Minibinder design against a DUF1330 domain-containing protein from Actinomycetota

Target sequence: MEDNQVTCIAVGILREMKDEAVFSEYRAVAADAIAKHGGTILIPPSPPTVLDGEDAPAAVVILEFPDKESAEAWRNDPELASVHDQRNAGVHMDILAVGL

Starting binder, 89 residues: SIKITKEMEIKIKKMIKEFKKTNKRTHFPTIDEDGNFFDAAIDKQNDKYTFSLFYRKAGASINDYDFKFKYASSKEELIKQILELFGIQ

Predicted structure:
Amino acid sequence: MEDNQVTCIAVGILREMKDEAVFSEYRAVAADAIAKHGGTILIPPSPPTVLDGEDAPAAVVILEFPDKESAEAWRNDPELASVHDQRNAGVHMDILAVGL
Amino acid sequence: SIKITKEMEIKIKKMIKEFKKTNKRTHFPTIDEDGNFFDAAIDKQNDKYTFSLFYRKAGASINDYDFKFKYASSKEELIKQILELFGIQ
């Protein structure tokens, strides 16, 4: 019996809102852009509950990818350059991938 | 403005009151009586007062949500923006 595995999690940390309308436009196309490389939005952007520490970010988003190579392909795909530019025009978001 | 129930209006006012009292991050995830999910926080970040909201209607898909962010240099102005967002008073 074959098992579908997700070995990579990408964490988006919203540090700053630059342009809410532009970020809203990005959100309309984000899921399809992520899916082109096998990814999904596991947890959409939402304010975190602070379990420890201070200075919570405005929002955290969790993406799943099959592996790190897929996450890197998503970020580096020339056909998605305008989508990434749109995200970066709307927000300052740190995006970090972990796993294999 | 975002349309809310009377019950939700009371909860939003309670969240605002708690932030004013404590001057500390107030995180308020809740579900209204219709099953709509609100995940809200009021905080002070980088010398500004901030409000973050994740909102999703009951039964909506994971990709069918709204996210709102407001900020101001004073508590009073931020609270005004929150009340305007929800059409309160």

The site centered on a proline-rich target loop, P44 to V50, together with target A56 to A59, strand residues L14 and M17, and helix residues E20 and R27. The binder met it with a four-stranded sheet and adjoining loops. Binder H27, D39, A41 and S52 surrounded target P47, while binder F54, I62 and Y65 covered target P44. On the fourth strand, binder F67 and F69 lay against target M17 and nearby nonpolar residues, and binder K70 formed a salt bridge with target E20.

All structures and binding effects described here were computed, not measured. Each mutant was compared with the parent sequence, meaning the best design up to that point. Below, target residues are labeled as such, and all others belong to the binder.

1. With D43A, Q45R and R56Y, the mutant was predicted to bind more weakly. Q45 had hydrogen-bonded to the backbone of target A56. R45 instead reached the backbone of target R15 and paired with target D55, but this brought it near the positive side chain of target R15, which may have offset the salt bridge. A43 lost a faint contact with target A56, and position 56 only grazed target P44 before and after. The parent sequence was kept.

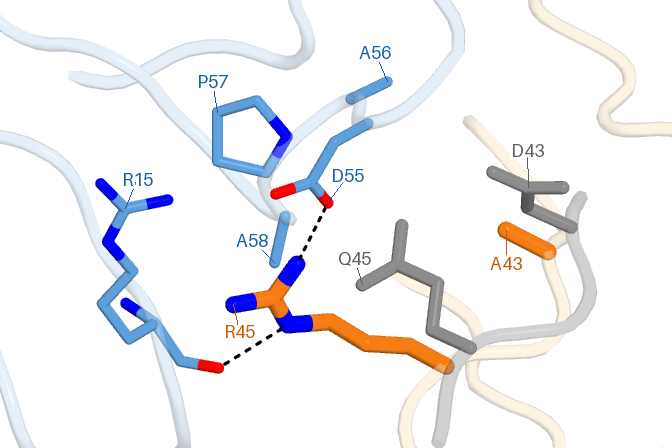
Q45R and D43A beside target R15, D55 and A56, with old side chains in gray, new ones in orange and target residues in blue. Dashes in these pictures mark polar contacts in a single prediction; the text follows the consensus of the predictions, so the two can differ.

2. H27F, Q45F and I62N made predicted binding far weaker, and the mutant was dropped. It could not be placed reliably on the target, so only the old contacts offered clues. H27 had hydrogen-bonded to target T49 and the backbone of target P47, and Q45 to the backbone of target A56. Phenylalanine side chains cannot make such bonds, and asparagine was probably a poorer cover than isoleucine for target P44.

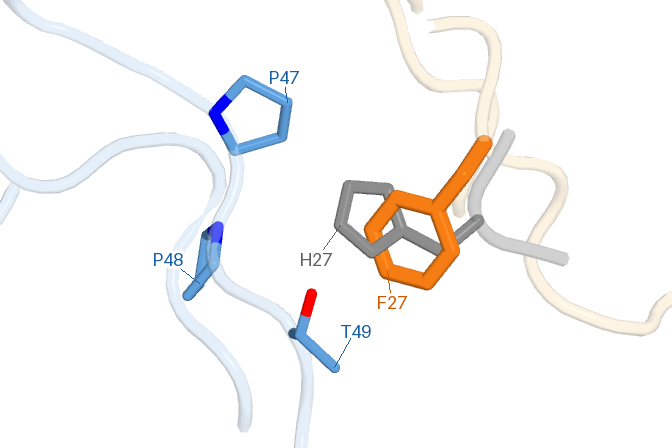
H27F next to target P47, P48 and T49.

3. The mutant carrying M15L, D39S and K68R was predicted to bind more tightly and became the parent sequence. L15, in the first helix, was away from the target, S39 touched target P47 as aspartate had, and R68 remained at the fringe of target E20. Elsewhere, S52 gained contact with target A58 and F67 with target F23, while H27 lost its hydrogen bond to target T49. Removing a charge beside a nonpolar proline may have helped, though no change was tested alone.

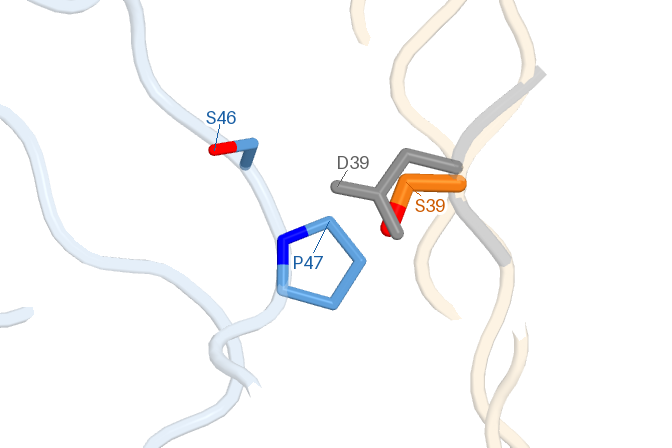
D39S beside target S46 and P47.

4. D43Y, L53F and N63F together were predicted to bind far worse, with no dependable model of the complex. The original residues had only brushed target A56, P47 and I41, respectively, so lost contacts did not explain the drop. The aromatic rings may have crowded the interface or disturbed the binder's sheet. None was kept.

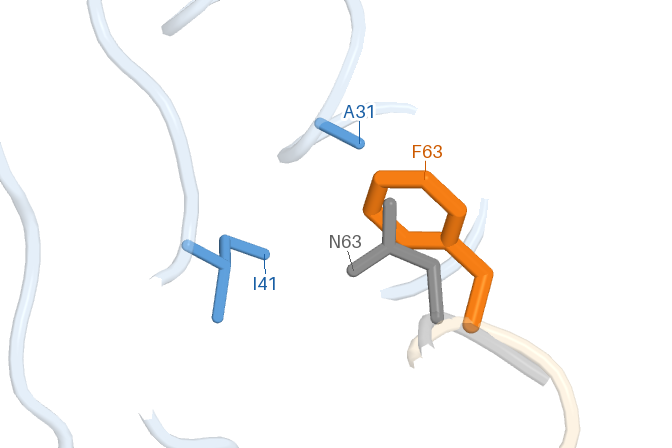
N63F near target A31 and I41.

5. For D43W, D66K and F67R, predicted binding was far weaker and the binding mode was uncertain. F67 had rested against target L14, F23, R27, P45 and A59, a largely nonpolar patch where arginine's charge would be costly to bury. D66K turned a salt-bridge partner of target R27 into a like charge, and D43W added bulk near target A56. The parent sequence stayed.

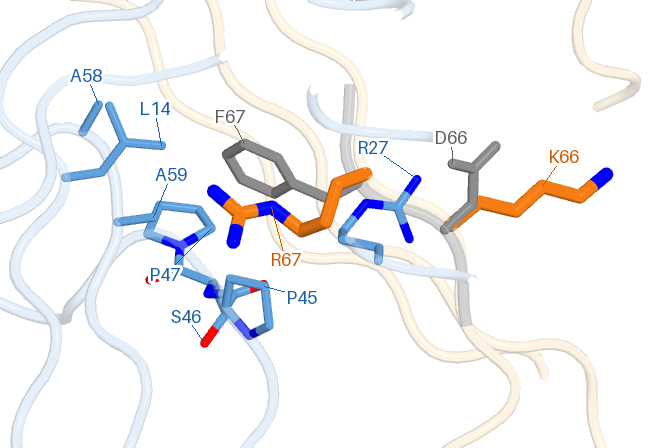
F67R and D66K, with the mutant laid onto the earlier pose, among target L14, R27, P45 and A59.

6. R25Y, N63W and F69Y gave a mutant predicted to bind worse, and it was set aside. Y25 kept the hydrogen bond to the backbone of target P48 and added contact with target P48 and V50. W63 spread over target A31, I34, T40 and I41, and Y69 matched the contacts of F69. However, F67 pulled away from target F23, R27 and P45, suggesting that gains at the edge came at the expense of the central fit.

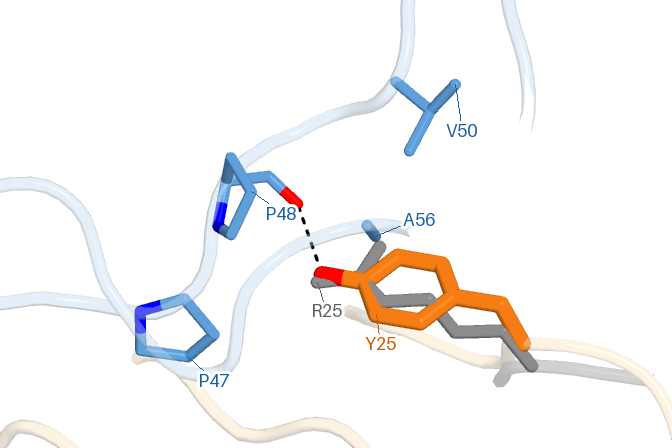
R25Y alongside target P48, V50 and A56.

7. The combination of S39F, Q45F and F69M was predicted to bind far more weakly and was not kept. No reliable placement emerged. F39 put a large ring where a small residue had met target P47, F45 removed the side chain that bonded to the backbone of target A56, and M69 put a flexible chain against target M17 and A58. Crowding at the proline was one plausible cause.

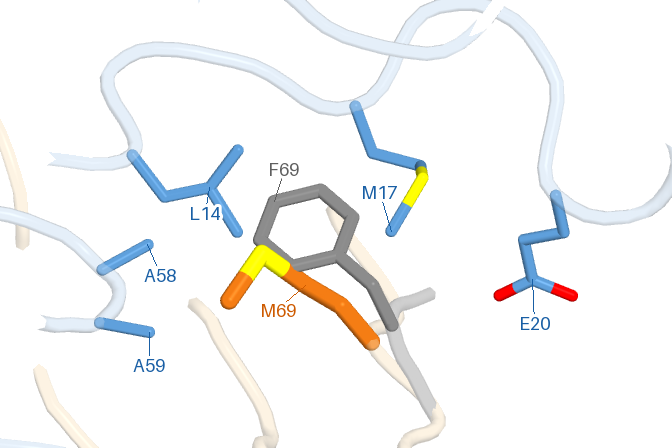
F69M near target M17, E20 and A58.

8. Predicted binding was far weaker with R56Q, D66P and F67K, and the complex could not be modeled with confidence. As in mutant 5, a charge replaced the F67 ring that had covered target L14, F23 and P45. Proline at 66 removed the partner for target R27 and may have distorted the fourth strand, whereas R56 had only skimmed target P44. The mutant was discarded.

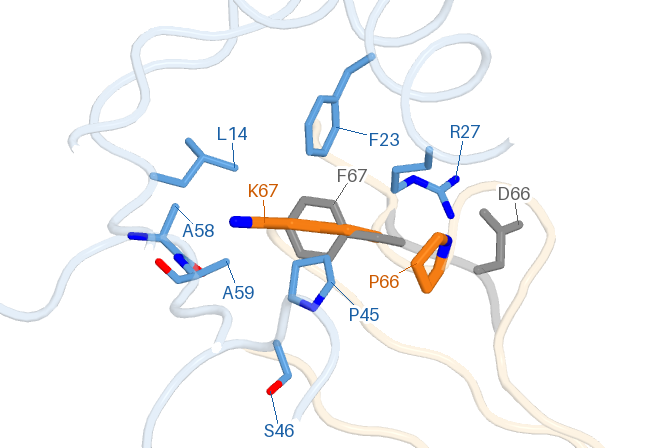
F67K and D66P, with the mutant laid onto the earlier pose, near target L14, F23, R27 and P45.

9. R25Y, Y65R and R68I were predicted to bind far worse, leaving the parent sequence in place. The binder adopted a different pose: Y25 bonded to the backbone of target R27 instead of target P48, R65 lay on target M17, and I68 grazed target P47. Y65 had sat against target R27, P44 and P45, where arginine would lose the ring contacts and face a like charge. Since Y25 had stayed in place in mutant 6, Y65R seemed the likelier cause of the shift.

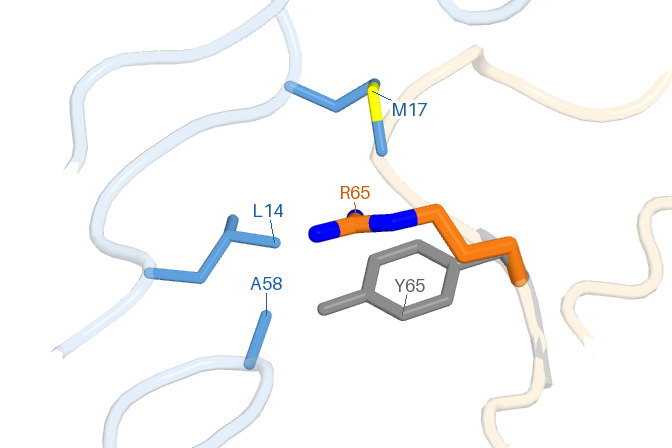
Y65R, with the old binder laid onto the new pose, near target L14, M17 and A58.

10. With S39Q, D66E and F69Y, the mutant was predicted to bind more weakly and was not retained. Q39 added a hydrogen bond to target S46, and Y69 preserved the contacts of F69. E66, though still acidic, no longer paired with target R27. F67 also lost touch with that arginine, and S52 with target A58. The added hydrogen bond apparently did not make up for the looser fit.

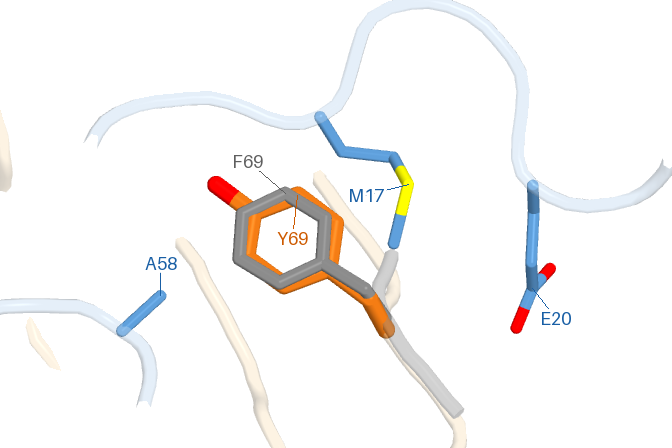
F69Y beside target M17, E20 and A58.

11. T50R, F69V and I88L made predicted binding stronger, and all were carried forward. T50, on the third strand, had not engaged the target, but the longer R50 hydrogen-bonded to the backbone of target A56 and lay against target A58. V69 still touched target M17 and A58 and kept its backbone bond to target E20, so those contacts needed no ring. L88 was outside the interface. R25, H27 and S52 gained contact with target V50, P48 and P47, respectively. Q45 lost its bond to target A56, S52 its packing against target A58, and D66 its salt bridge, suggesting these were dispensable.

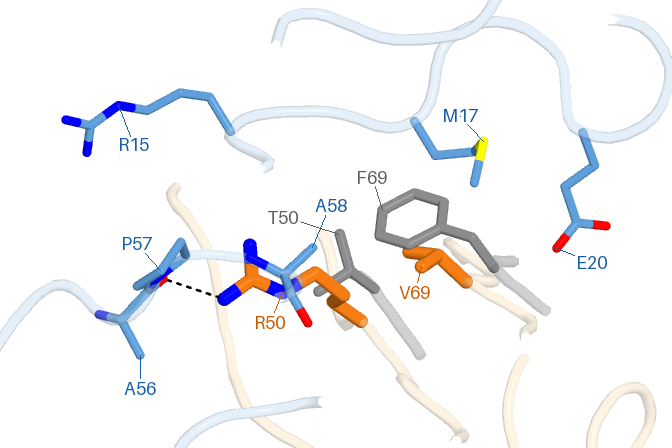
F69V and T50R with target M17, E20, A56 and A58.

12. The mutant with S39Q, I62M and Y65D was predicted to bind far more weakly and was dropped. D65 formed a salt bridge with target R27 but gave up tyrosine's hydrogen bonds to it and its cover of target P44 and P45. M62 also left target P44, for target I41, while Q39 stayed against target P47. The contacts of H27, F54 and Y71 thinned as well. Uncovering the prolines probably cost more than the charge pair returned.

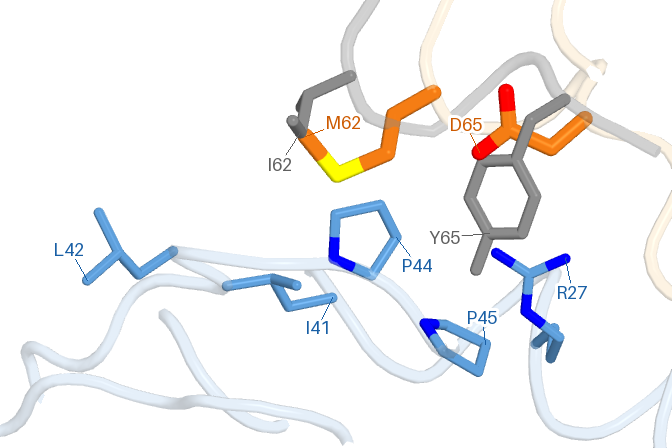
Y65D and I62M near target R27, I41, P44 and P45.

13. F54I, Y65R and K70R were predicted to bind far worse, and the mutant had no trustworthy placement. Both F54 and Y65 had laid rings against target P44, a favorable pairing because aromatic faces stack well on proline. Losing both seemed a likelier cause than K70R, which kept a positive charge available for target E20. The parent sequence was unchanged.

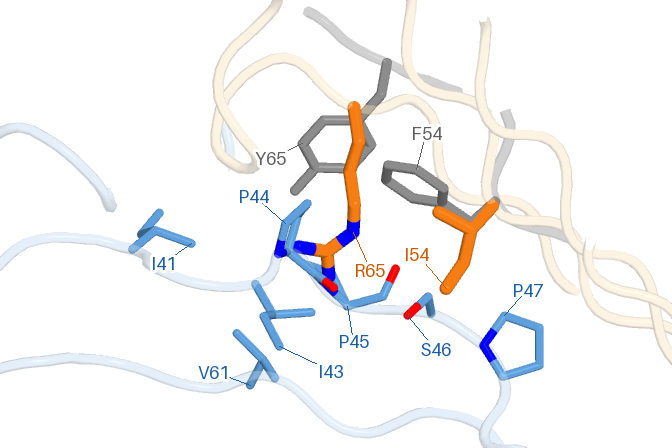
Y65R and F54I, with the mutant laid onto the earlier pose, along target P44, P45, S46 and P47.

14. Predicted binding was far weaker for D43E, R50Y and L53F, so none was adopted. Y50 lost arginine's hold on target A56 and A58 and merely brushed target R15, E16 and M17. E43 made only light contacts, and F53 made no lasting ones. H27 and Y65 also lost hydrogen bonds, to the backbone of target P47 and to target R27 respectively, suggesting that the disturbance spread across the interface.

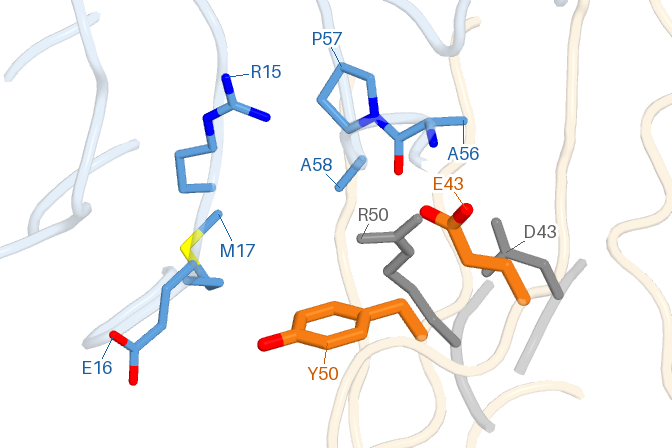
R50Y and D43E between target R15 to M17 and target A56 to A58.

15. L53V, Y65E and R68I gave a mutant predicted to bind worse, which was also set aside. Like aspartate in mutant 12, E65 paired with target R27 but left target P44 and P45, and I62 slipped off target P44 too. V53 stayed marginal to target P47, while I68 made closer contact with target E20. Again, a salt bridge seemed a poor exchange for the tyrosine ring.

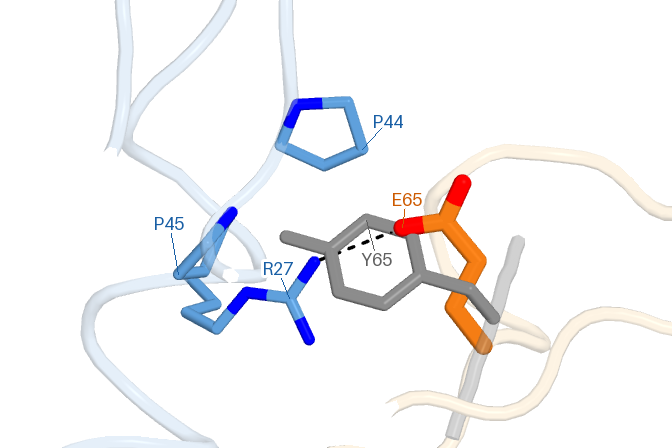
Y65E with target R27, P44 and P45.

16. With F54A, Y65H and F67W, the mutant was predicted to bind far more weakly and was not kept. A54 no longer reached target P44. H65 retained the prolines and the backbone bond to target R27 but lost its other contacts with that arginine. W67 kept most of phenylalanine's partners, apart from target M17, while nearby V69 lost its backbone bond to target E20. Ring size and shape apparently mattered, although the changes could not be separated.

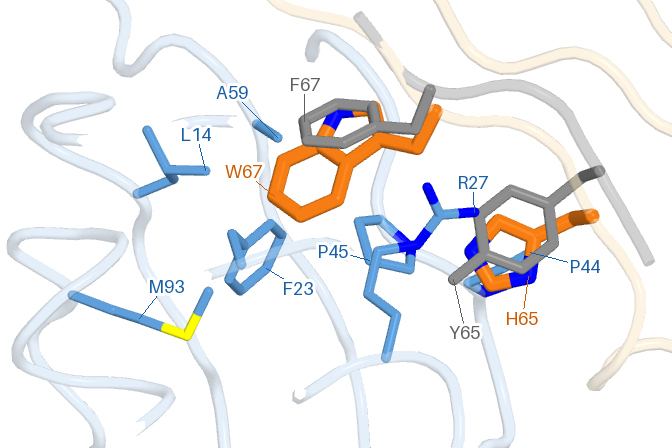
F67W and Y65H among target L14, F23, R27, P44 and P45.

17. R25Y, N46K and K57P were predicted to bind more tightly, and this mutant became the parent sequence. Y25 kept the hydrogen bond to the backbone of target P48 and the contacts with target V50 and A56, and added packing against the proline itself. K46 and P57, both in loops, did not engage the target. H27 gained a bond to the backbone of target T49, and K48 a salt bridge with target E16. R25Y had also appeared in mutants 6 and 9, so its value seemed to depend on the accompanying changes.

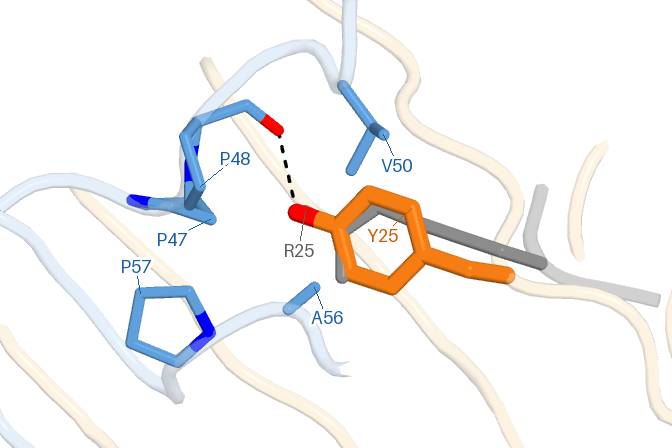
R25Y against target P48, V50 and A56.

18. K21R, N23K and N63E made predicted binding weaker, and the parent sequence was retained. Positions 21 and 23 stayed clear of the target, and E63 traded faint contact with target A31 and I41 for equally faint contact with target R27. K48 lost its salt bridge with target E16, but the contacts at the changed positions did not explain why.

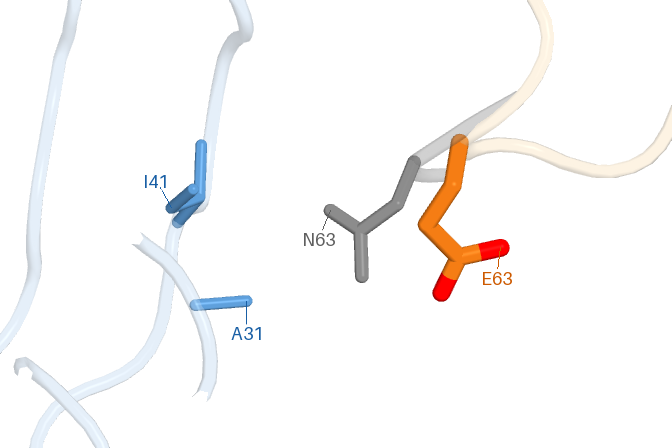
N63E near target A31 and I41.

19. The mutant carrying F54M, R68K and Y71L was predicted to bind worse and was dropped. M54 touched target P44, P45 and S46, though without a flat ring to offer the prolines. K68 drew back from target E20, and L71 lost tyrosine's hydrogen bond to the backbone of target M17 and most of its packing there. K48, Y65 and V69 also gave up contacts with target E16, R27 and A58, respectively. These mild-looking changes appeared to loosen the fit.

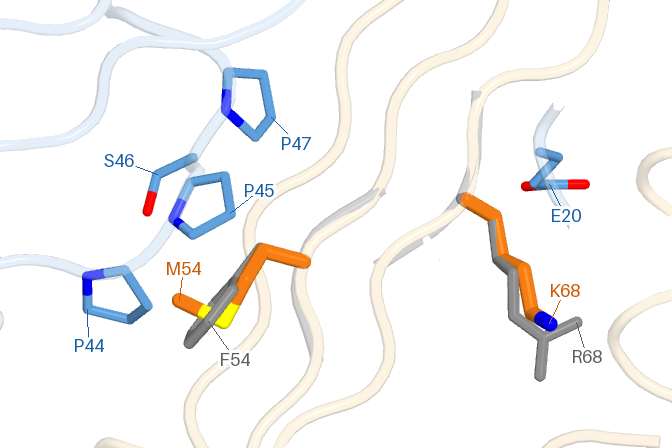
F54M and R68K with target E20, P44, P45 and S46.

Mutant 17 was the best design overall. It carried M15L, R25Y, D39S, N46K, T50R, K57P, K68R, F69V and I88L, had a confidently modeled interface, and was predicted to bind far more tightly than the starting binder.

Final sequence: SIKITKEMEIKIKKLIKEFKKTNKYTHFPTIDEDGNFFSAAIDKQKDKYRFSLFYRPAGASINDYDFRVKYASSKEELIKQILELFGLQ

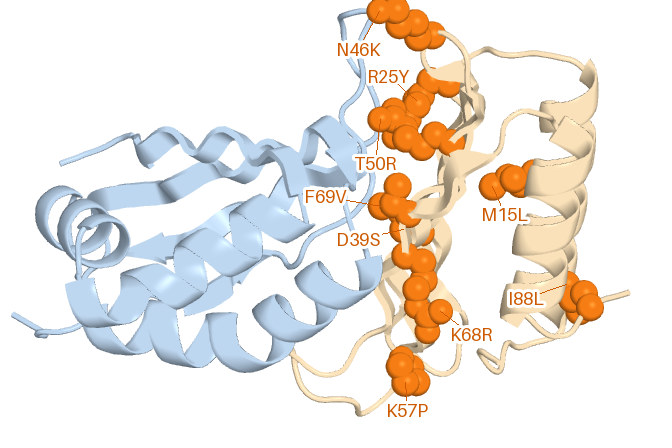
The final complex, with the target in pale blue, the binder in pale orange and side chains that differ from the start as orange spheres.

Overall, the predictions favored rings against the target's prolines and hydrogen bonds to its exposed backbone. F54 and Y65 covered target P44, with Y65 also holding target P45 and R27, and F67 occupied the nonpolar patch at target L14, F23 and A59. H27 and Y25 combined packing with hydrogen bonding along target P47 to V50, while small residues at 39, 41 and 52 left room for target P47. A long hydrogen-bond donor, R50, reached the backbone of target A56. Compact, nonpolar V69 and aromatic Y71 lay against target M17, and positive residues at 48, 68 and 70 faced target E16 and E20.

The predictions disfavored charges at 65 or 67, any tested replacement of H27, F54, Y65 or F67, larger residues at 39, and aromatic bulk at 43, 45, 53 or 63. Because changes came in groups, these preferences were inferences, firmest where a position was varied repeatedly. New salt bridges or contacts at the edge did not improve predicted binding when the central ring contacts were lost.